Designing a minibinder against an alphaproteobacterial acyl-CoA thioesterase

The target, an acyl-CoA thioesterase from Alphaproteobacteria: MGEDAFIWRRRVGFGDCDPARIAYTGKIPDFALEAIDAFWEDLLDGTNWFRMNVDLGIGCPFVHMEMDFKAPITPRTPLFCHVEPARLGTTSITFRVTGVQEERTCFVASFVAVFVREGELKKIPVPEHIRAALRGRFAHLRET

The starting minibinder: MSKTNKKLFNISLRRFIRLSRKLEKVLEEAEERGGEITKEEIEKIIFYLRRMADTAEDMEDLKR

Here is the predicted structure of the unmutated complex.
Amino acid sequence: MGEDAFIWRRRVGFGDCDPARIAYTGKIPDFALEAIDAFWEDLLDGTNWFRMNVDLGIGCPFVHMEMDFKAPITPRTPLFCHVEPARLGTTSITFRVTGVQEERTCFVASFVAVFVREGELKKIPVPEHIRAALRGRFAHLRET
Amino acid sequence: MSKTNKKLFNISLRRFIRLSRKLEKVLEEAEERGGEITKEEIEKIIFYLRRMADTAEDMEDLKR
Repeated sequence: MGEDAFIWRRRVGFGDCDPARIAYTGKIPDFALEAIDAFWEDLLDGTNWFRMNVDLGIGCPFVHMEMDFKAPITPRTPLFCHVEPARLGTTSITFRVTGVQEERTCFVASFVAVFVREGELKKIPVPEHIRAALRGRFAHLRET
Repeated sequence: MSKTNKKLFNISLRRFIRLSRKLEKVLEEAEERGGEITKEEIEKIIFYLRRMADTAEDMEDLKR
């Protein structure tokens, strides 16, 4: 986890959990996706994924996801999701998301999103204002 | 406080400070204009305040 990583705190409720009082495996990708949405909102001063689409005309659909489940997630203590951009390509961004609860790594995930012009679904280069925001925040971001 | 929680706490504190600086800048610019605050600026103020509160809660949880 880098010092520039974005941290998003999620409360885990009993509604997220099965009868064994651990989070459903299928819920865990949703935790990571929520964290990425919060990352965009933090990076862009209040512009999350929805507003990027409707206000800026930019879509950022995911095209790949990998997740390793390392430990169960339990209710009543917060899950801290760390989001870092791991790579910034010409038309794509790769996020690394790590979920931590009580100092225990619960999952490690990788998500790849591509930038498209809303309405056309045609890949576009990463918009310059987004590339600039990422460069300004993450000095060691790998660009390809 | 453990090594991991100390690192998480420090990351949260840095985020809080960044949000505070952005809030201060918006308010200072409005004061320079004689206190005229646009609707967009009010939305930013609310956003920064809410995220600062969330970040403070994160710090509280990590401090135990």

All structures and binding outcomes described here were predicted by computation, and none was measured.

The first candidate carried Y48→F, in the binder's second helix, and its predicted affinity was essentially unchanged. Neither it nor the starting design settled into a reliable pose, so the missing hydroxyl could not be tied to any contact. The starting design remained the incumbent.

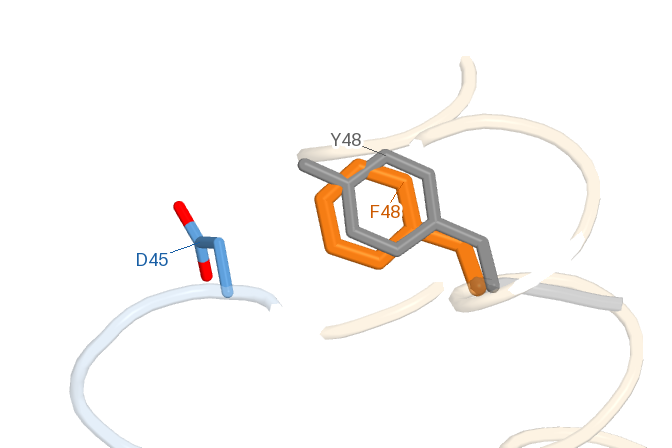
Y48→F near target D45, with the old side chain gray, the new one orange and target residues blue. Only one of the repeated predictions is pictured each time, with dashes for its possible hydrogen bonds; some don't hold up in repeat predictions, and the text doesn't count them.

F47→H with Y48→H underperformed in silico. Neighboring aromatics gave way to smaller, more polar rings, but with both poses uncertain, contacts offered no explanation.

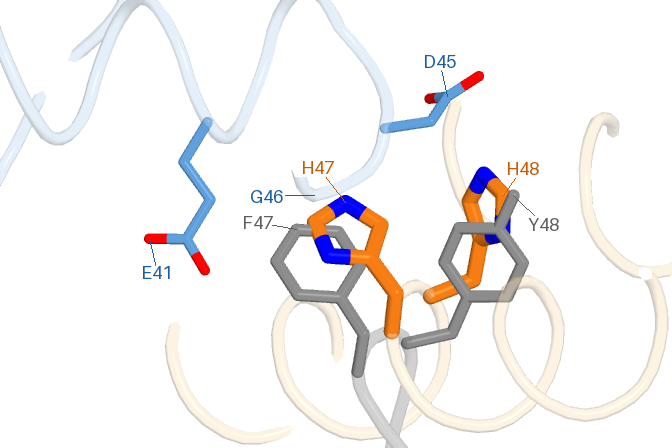
F47→H and Y48→H with target E41, D45 and G46.

With R15→Q, in the first helix, predicted affinity rose, and a well-defined complex appeared. Q15 lay against target F6 and hydrogen-bonded to the backbone of target I7. A neutral amide is well suited to pairing with an exposed strand backbone, and it may have fitted where the longer arginine could not. This candidate became the incumbent.

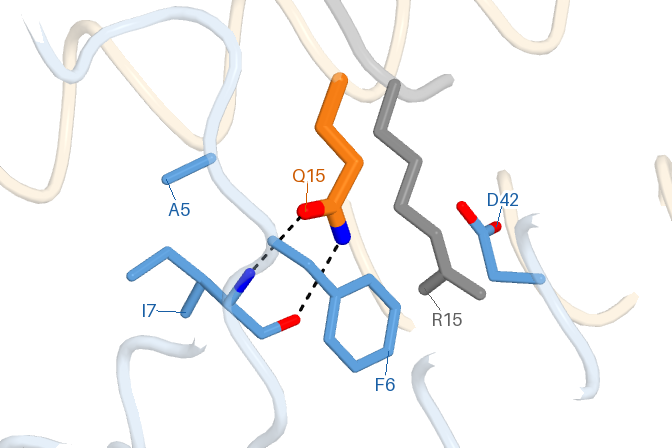
R15→Q with target A5, F6, I7 and D42.

The combination of T4→V, Q15→Y, K22→R and K44→N came out far behind in the prediction, with no dependable pose. In the incumbent, T4 touched target V100, K22 formed a salt bridge with target D45, and K44 only grazed that aspartate. Replacing Q15 removed the amide that paired with the target's backbone, a plausible cause, though the other mutations may have contributed.

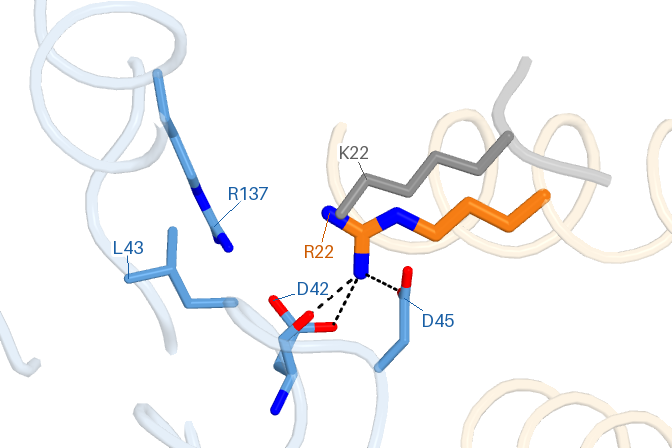
K22→R with target D42, L43, D45 and R137.

N5→H made little predicted difference, and the incumbent stayed. N5 had hydrogen-bonded to target E103, whereas histidine merely brushed target E102 and E103. That hydrogen bond was apparently dispensable.

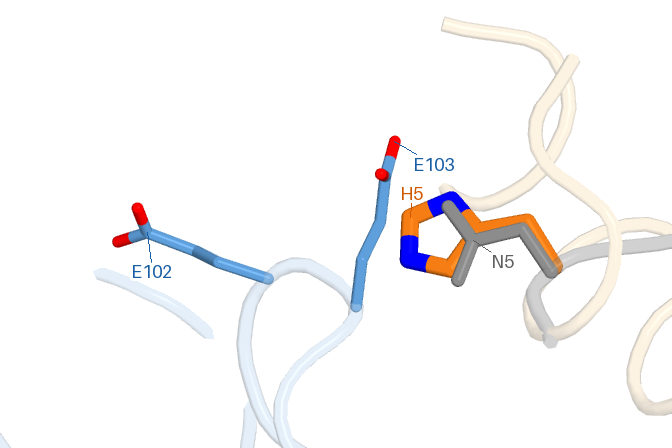
N5→H beside target E102 and E103.

For S2→T, K22→L, F47→H and D58→T together, the predicted effect was strongly negative, and the pose became uncertain. S2 had hydrogen-bonded to target E103, and F47 had rested on target E41, D42, D45 and G46. K22 and D58 had formed salt bridges with target D45 and R9, respectively. Leucine and threonine cannot supply those charges, but with so much changed, the blame could not be assigned.

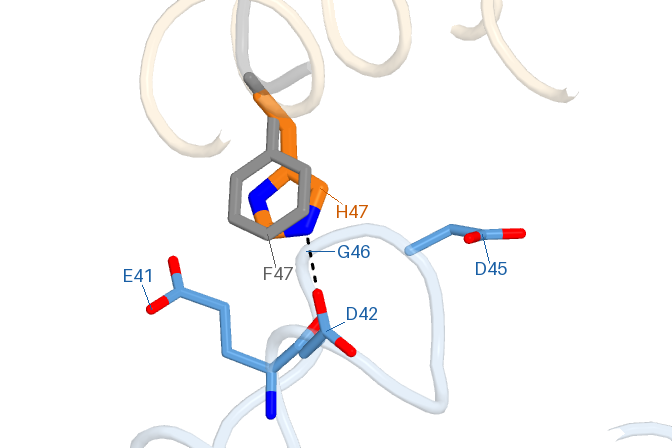
F47→H with target E41, D42, D45 and G46.

Next came S12→H, K22→H, D54→Y and E57→K, a large predicted loss that left no clear binding mode. S12 and D54 had made only glancing contact with target I7 and R9, respectively. The likelier trouble was electrostatic: mostly neutral histidine is a poor substitute for K22 opposite target D45, and E57→K put a positive charge where a glutamate had paired with target R9.

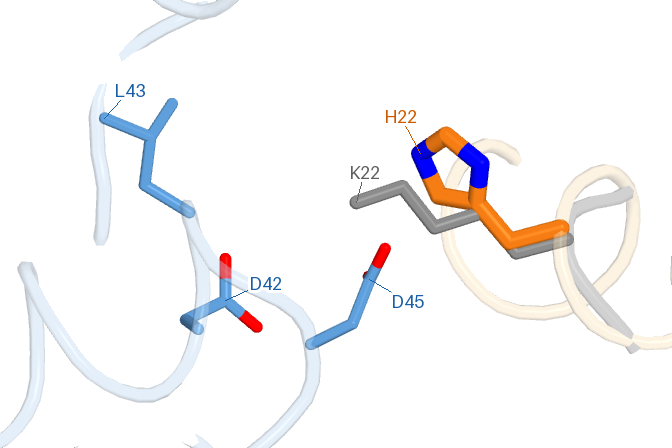
K22→H, laid onto the earlier design's pose, with target D42, L43 and D45.

A candidate bearing N10→Q, L19→Y, R51→L and L62→Q underperformed badly in silico and could not be placed with confidence. N10 had no persistent target contact, and L19 scarcely reached target D42. R51, however, had lain on target F6 while forming a salt bridge with target D42, and L62 had packed against target F80. Removing the charge from one and making the other polar could each have hurt.

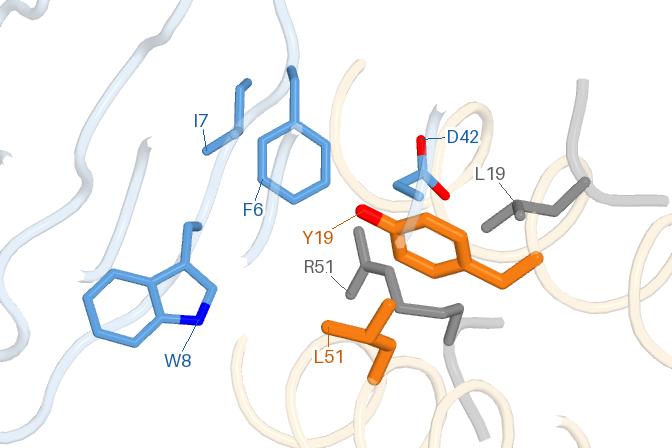
R51→L and L19→Y with target F6, I7, W8 and D42.

N10→D left the prediction about level and was not kept. Neither side chain held a steady contact with the target, which probably explains the tolerance for a new charge.

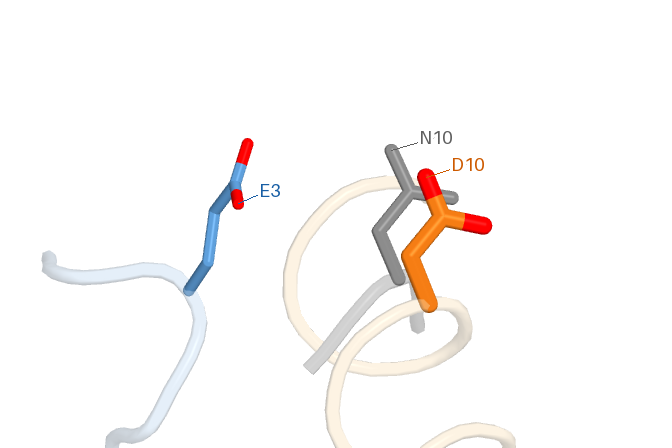
N10→D near target E3.

When N10→L was paired with R51→L, predicted affinity fell and the pose was no longer well defined. Since position 10 had just tolerated a change, suspicion fell on R51→L. Leucine keeps some nonpolar surface but lacks arginine's reach and its charge for target D42. Still, N10→L was not tested alone.

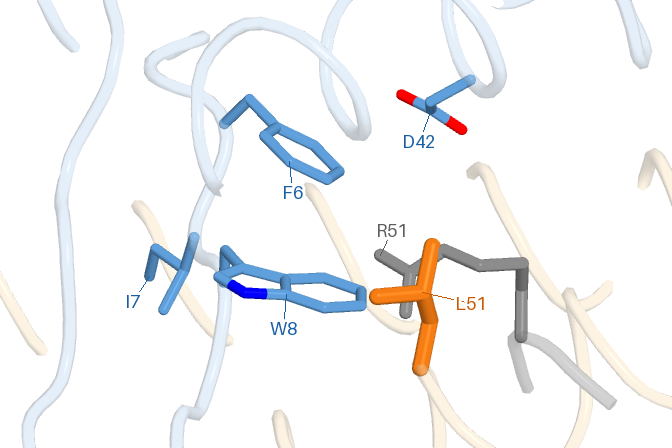
R51→L with target F6, I7, W8 and D42.

Q15→Y on its own came out behind in the prediction. The tyrosine gave up glutamine's contacts with target F6 and I7, hydrogen-bonding instead to target D42, and the binder shifted. Binder L8 moved from target V100 to F80, and binder N5 lost target E103. New salt bridges joined binder E43 to target R51 and binder R51 to target E41, without making up the deficit. Like arginine, tyrosine may simply have been too large for the place glutamine filled.

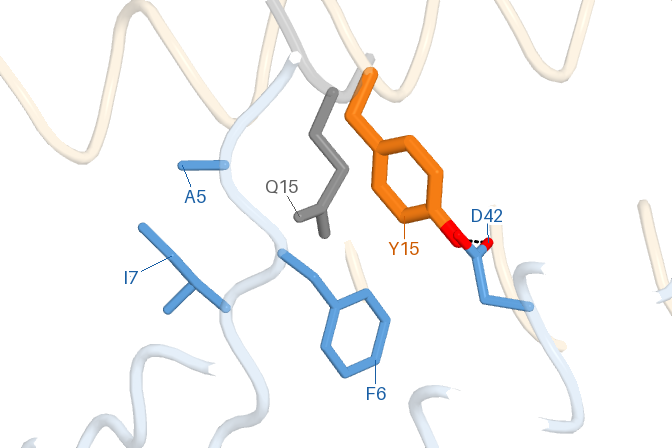
Q15→Y with target A5, F6, I7 and D42.

The predicted effect of S2→A with N10→S was neutral, so the incumbent stood. Alanine lost serine's hydrogen bond to target E103, but binder N5 gained a backbone hydrogen bond to that residue, perhaps in compensation. Position 10 again had no lasting contact.

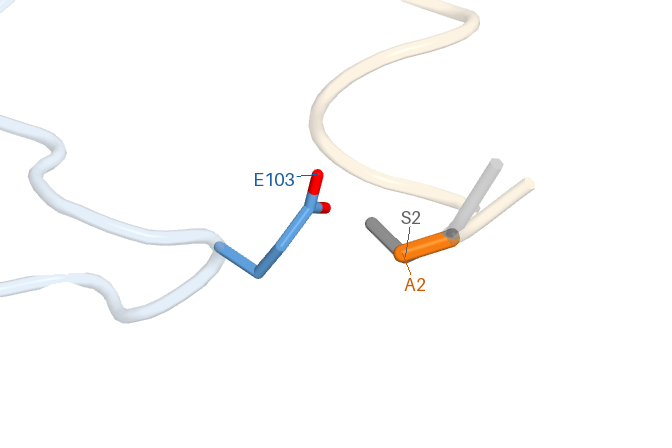
S2→A beside target E103.

T4→I and D61→I together produced a large predicted gain. I4 kept threonine's contact with target V100, now with a wholly nonpolar side chain. At the other end of the binder, D61 had formed a salt bridge with target R9, whereas I61 packed against target R9, P78 and F80. Covering the proline, the aromatic ring and the arginine's aliphatic stem was plausibly worth more than another ion pair, since binder E57 and D58 already served that arginine. Binder N5 lost its hydrogen bond to target E103. The mutations were never separated, and both passed into the new incumbent.

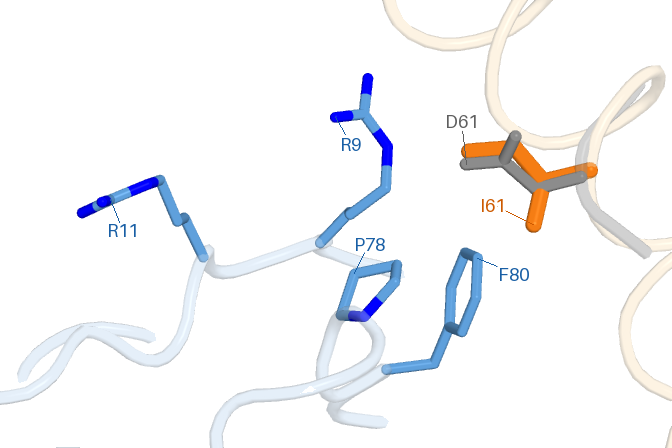
D61→I with target R9, R11, P78 and F80.

With S2→R, I4→K, Y48→H and R51→D, predicted affinity fell steeply. R2 still touched target E103, but K4 abandoned target V100 for E103. H48 stayed against target D45 without tyrosine's hydrogen bond. D51 lost the contact with target F6 and brought a negative charge close to target D42, turning attraction into likely repulsion. Extra hydrogen bonds from binder N5 and K22 did not rescue the candidate.

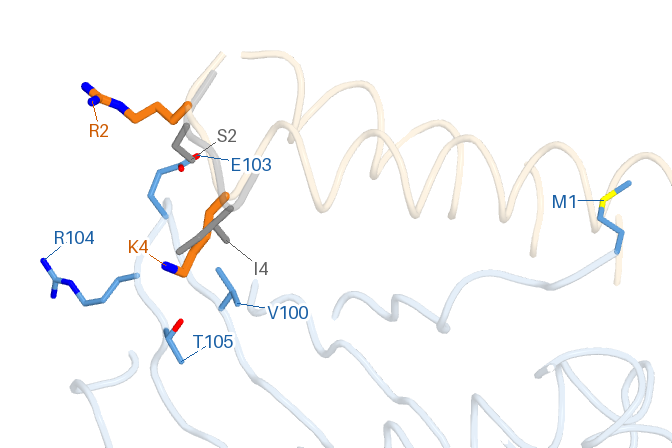
I4→K and S2→R with target M1, V100, E103, R104 and T105.

The candidate with I11→T, F16→Y, E28→A and D54→Q outperformed the incumbent in silico and replaced it. I11 had touched only target I7, while T11 also met target E3 and A5, its small polar side chain perhaps better suited to the target's partly charged N-terminus. Q54 lightly touched target W8 as well as R9, and positions 16 and 28 stayed out of steady contact. Binder I4 gained contact with target E103, while binder L8 and E57 lost some packing on target I7 and R9, respectively. Binder R51 came to rest on target W8 and lost its salt bridge to target D42, so that ion pair was evidently not essential. No single mutation could be credited.

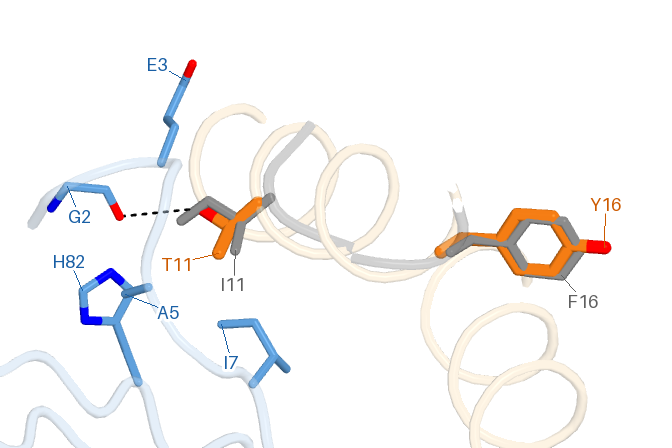
I11→T and F16→Y with target G2, E3, A5, I7 and H82.

K7→S with E32→A came out roughly even in the prediction and was not adopted. K7 had only skimmed target M1 and E3, serine still skimmed M1, and position 32 had no stable contact either way. Binder I4 lost its contact with target E103 at no apparent cost.

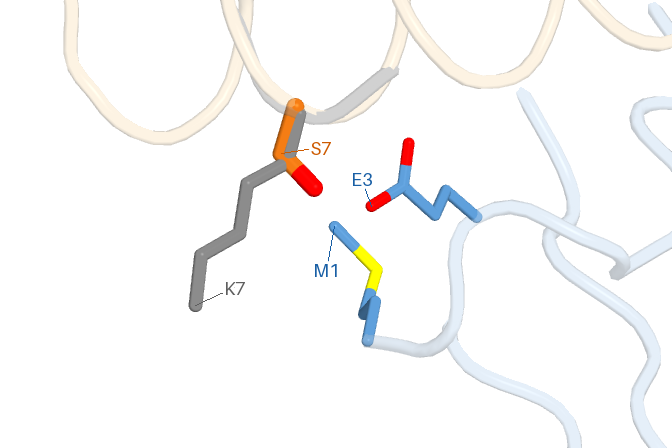
K7→S near target M1 and E3.

The set I4→R, L8→H, E43→T and L62→W brought a large predicted loss. I4 and L8 had both packed on target M1 and V100. R4 turned to hydrogen bonds with target T105 and the backbone of target E103, and H8 retained only target H82. W62 stayed on target F80, as leucine had, and position 43 remained clear of the target. Binder R51 regained its salt bridge to target D42, but binder S2, T11 and R14 each lost a contact. As with lysine at position 4, the likeliest reading was that polar contacts had poorly replaced nonpolar packing.

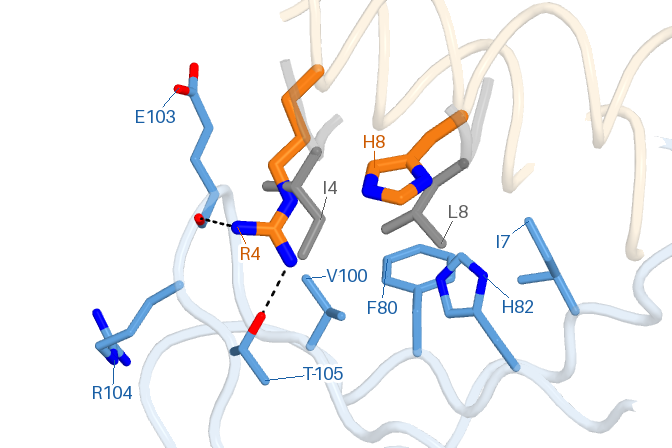
I4→R and L8→H with target I7, F80, H82, V100, E103, R104 and T105.

F47→H alone had a negative predicted effect. Histidine kept contact with target E41, D45 and G46 but not D42, and binder R51 came away from target W8. Although these target residues are mostly acidic, the larger, nonpolar phenyl ring seemed to cover their backbone and side-chain carbons better.

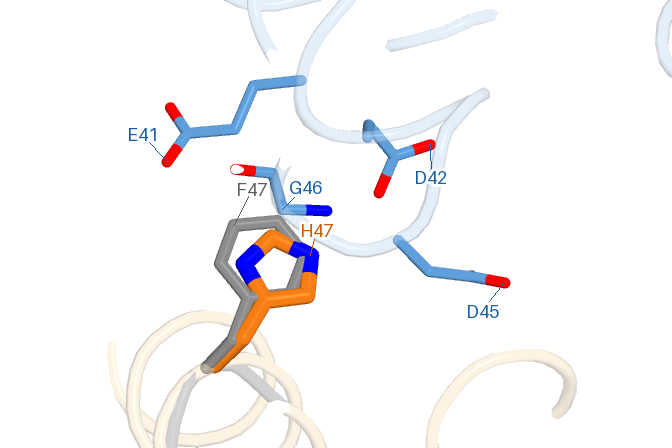
F47→H with target E41, D42, D45 and G46.

The best design overall carried T4→I, I11→T, R15→Q, F16→Y, E28→A, D54→Q and D61→I. It came out far ahead of the starting design in the prediction and had a confidently modelled interface.

Its sequence: MSKINKKLFNTSLRQYIRLSRKLEKVLAEAEERGGEITKEEIEKIIFYLRRMAQTAEDMEILKR

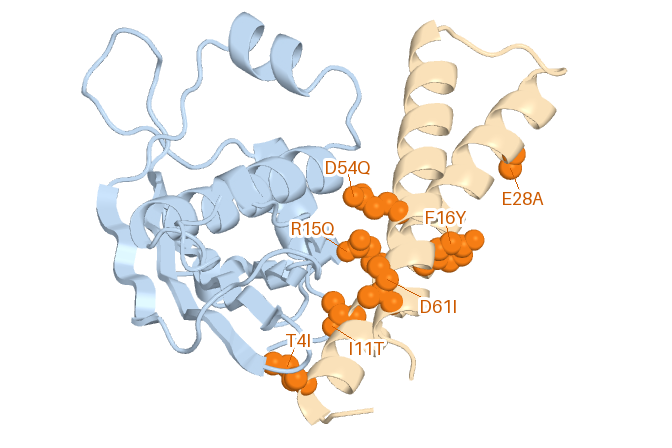
The final complex, with the target pale blue, the binder pale orange and side chains that differ from the start shown as orange spheres.

For this target, the predictions favor nonpolar packing at both ends of the binder, with well-placed polar groups between. The clearest preferences, each tested by a single mutation, are glutamine at binder position 15, against target F6 and the I7 backbone, and phenylalanine at 47, over the target's E41 to G46 stretch. Evidence from combined mutations favors aliphatic side chains at binder positions 4 and 8, over target M1 and V100, and at 61 and 62, against target F80.

Around these, the best model pairs binder R14 and K22 with target E3/D4 and D45, respectively, and binder E57 and D58 with target R9. Binder T11 sits against the target's N-terminal segment, Y48 hydrogen-bonds to target D45, and R51 lies on target W8. Binder positions 2, 5, 7, 10 and 32 tolerated at least some change.

The predictions argue against arginine or tyrosine at binder position 15 and histidine at 47. Less directly, they disfavor charged or polar replacements at 4 and 8, leucine or aspartate at 51, and disrupting the charge pairs with target R9 and D45. Extra hydrogen bonds and salt bridges did not rescue predicted affinity when they came at the cost of packing.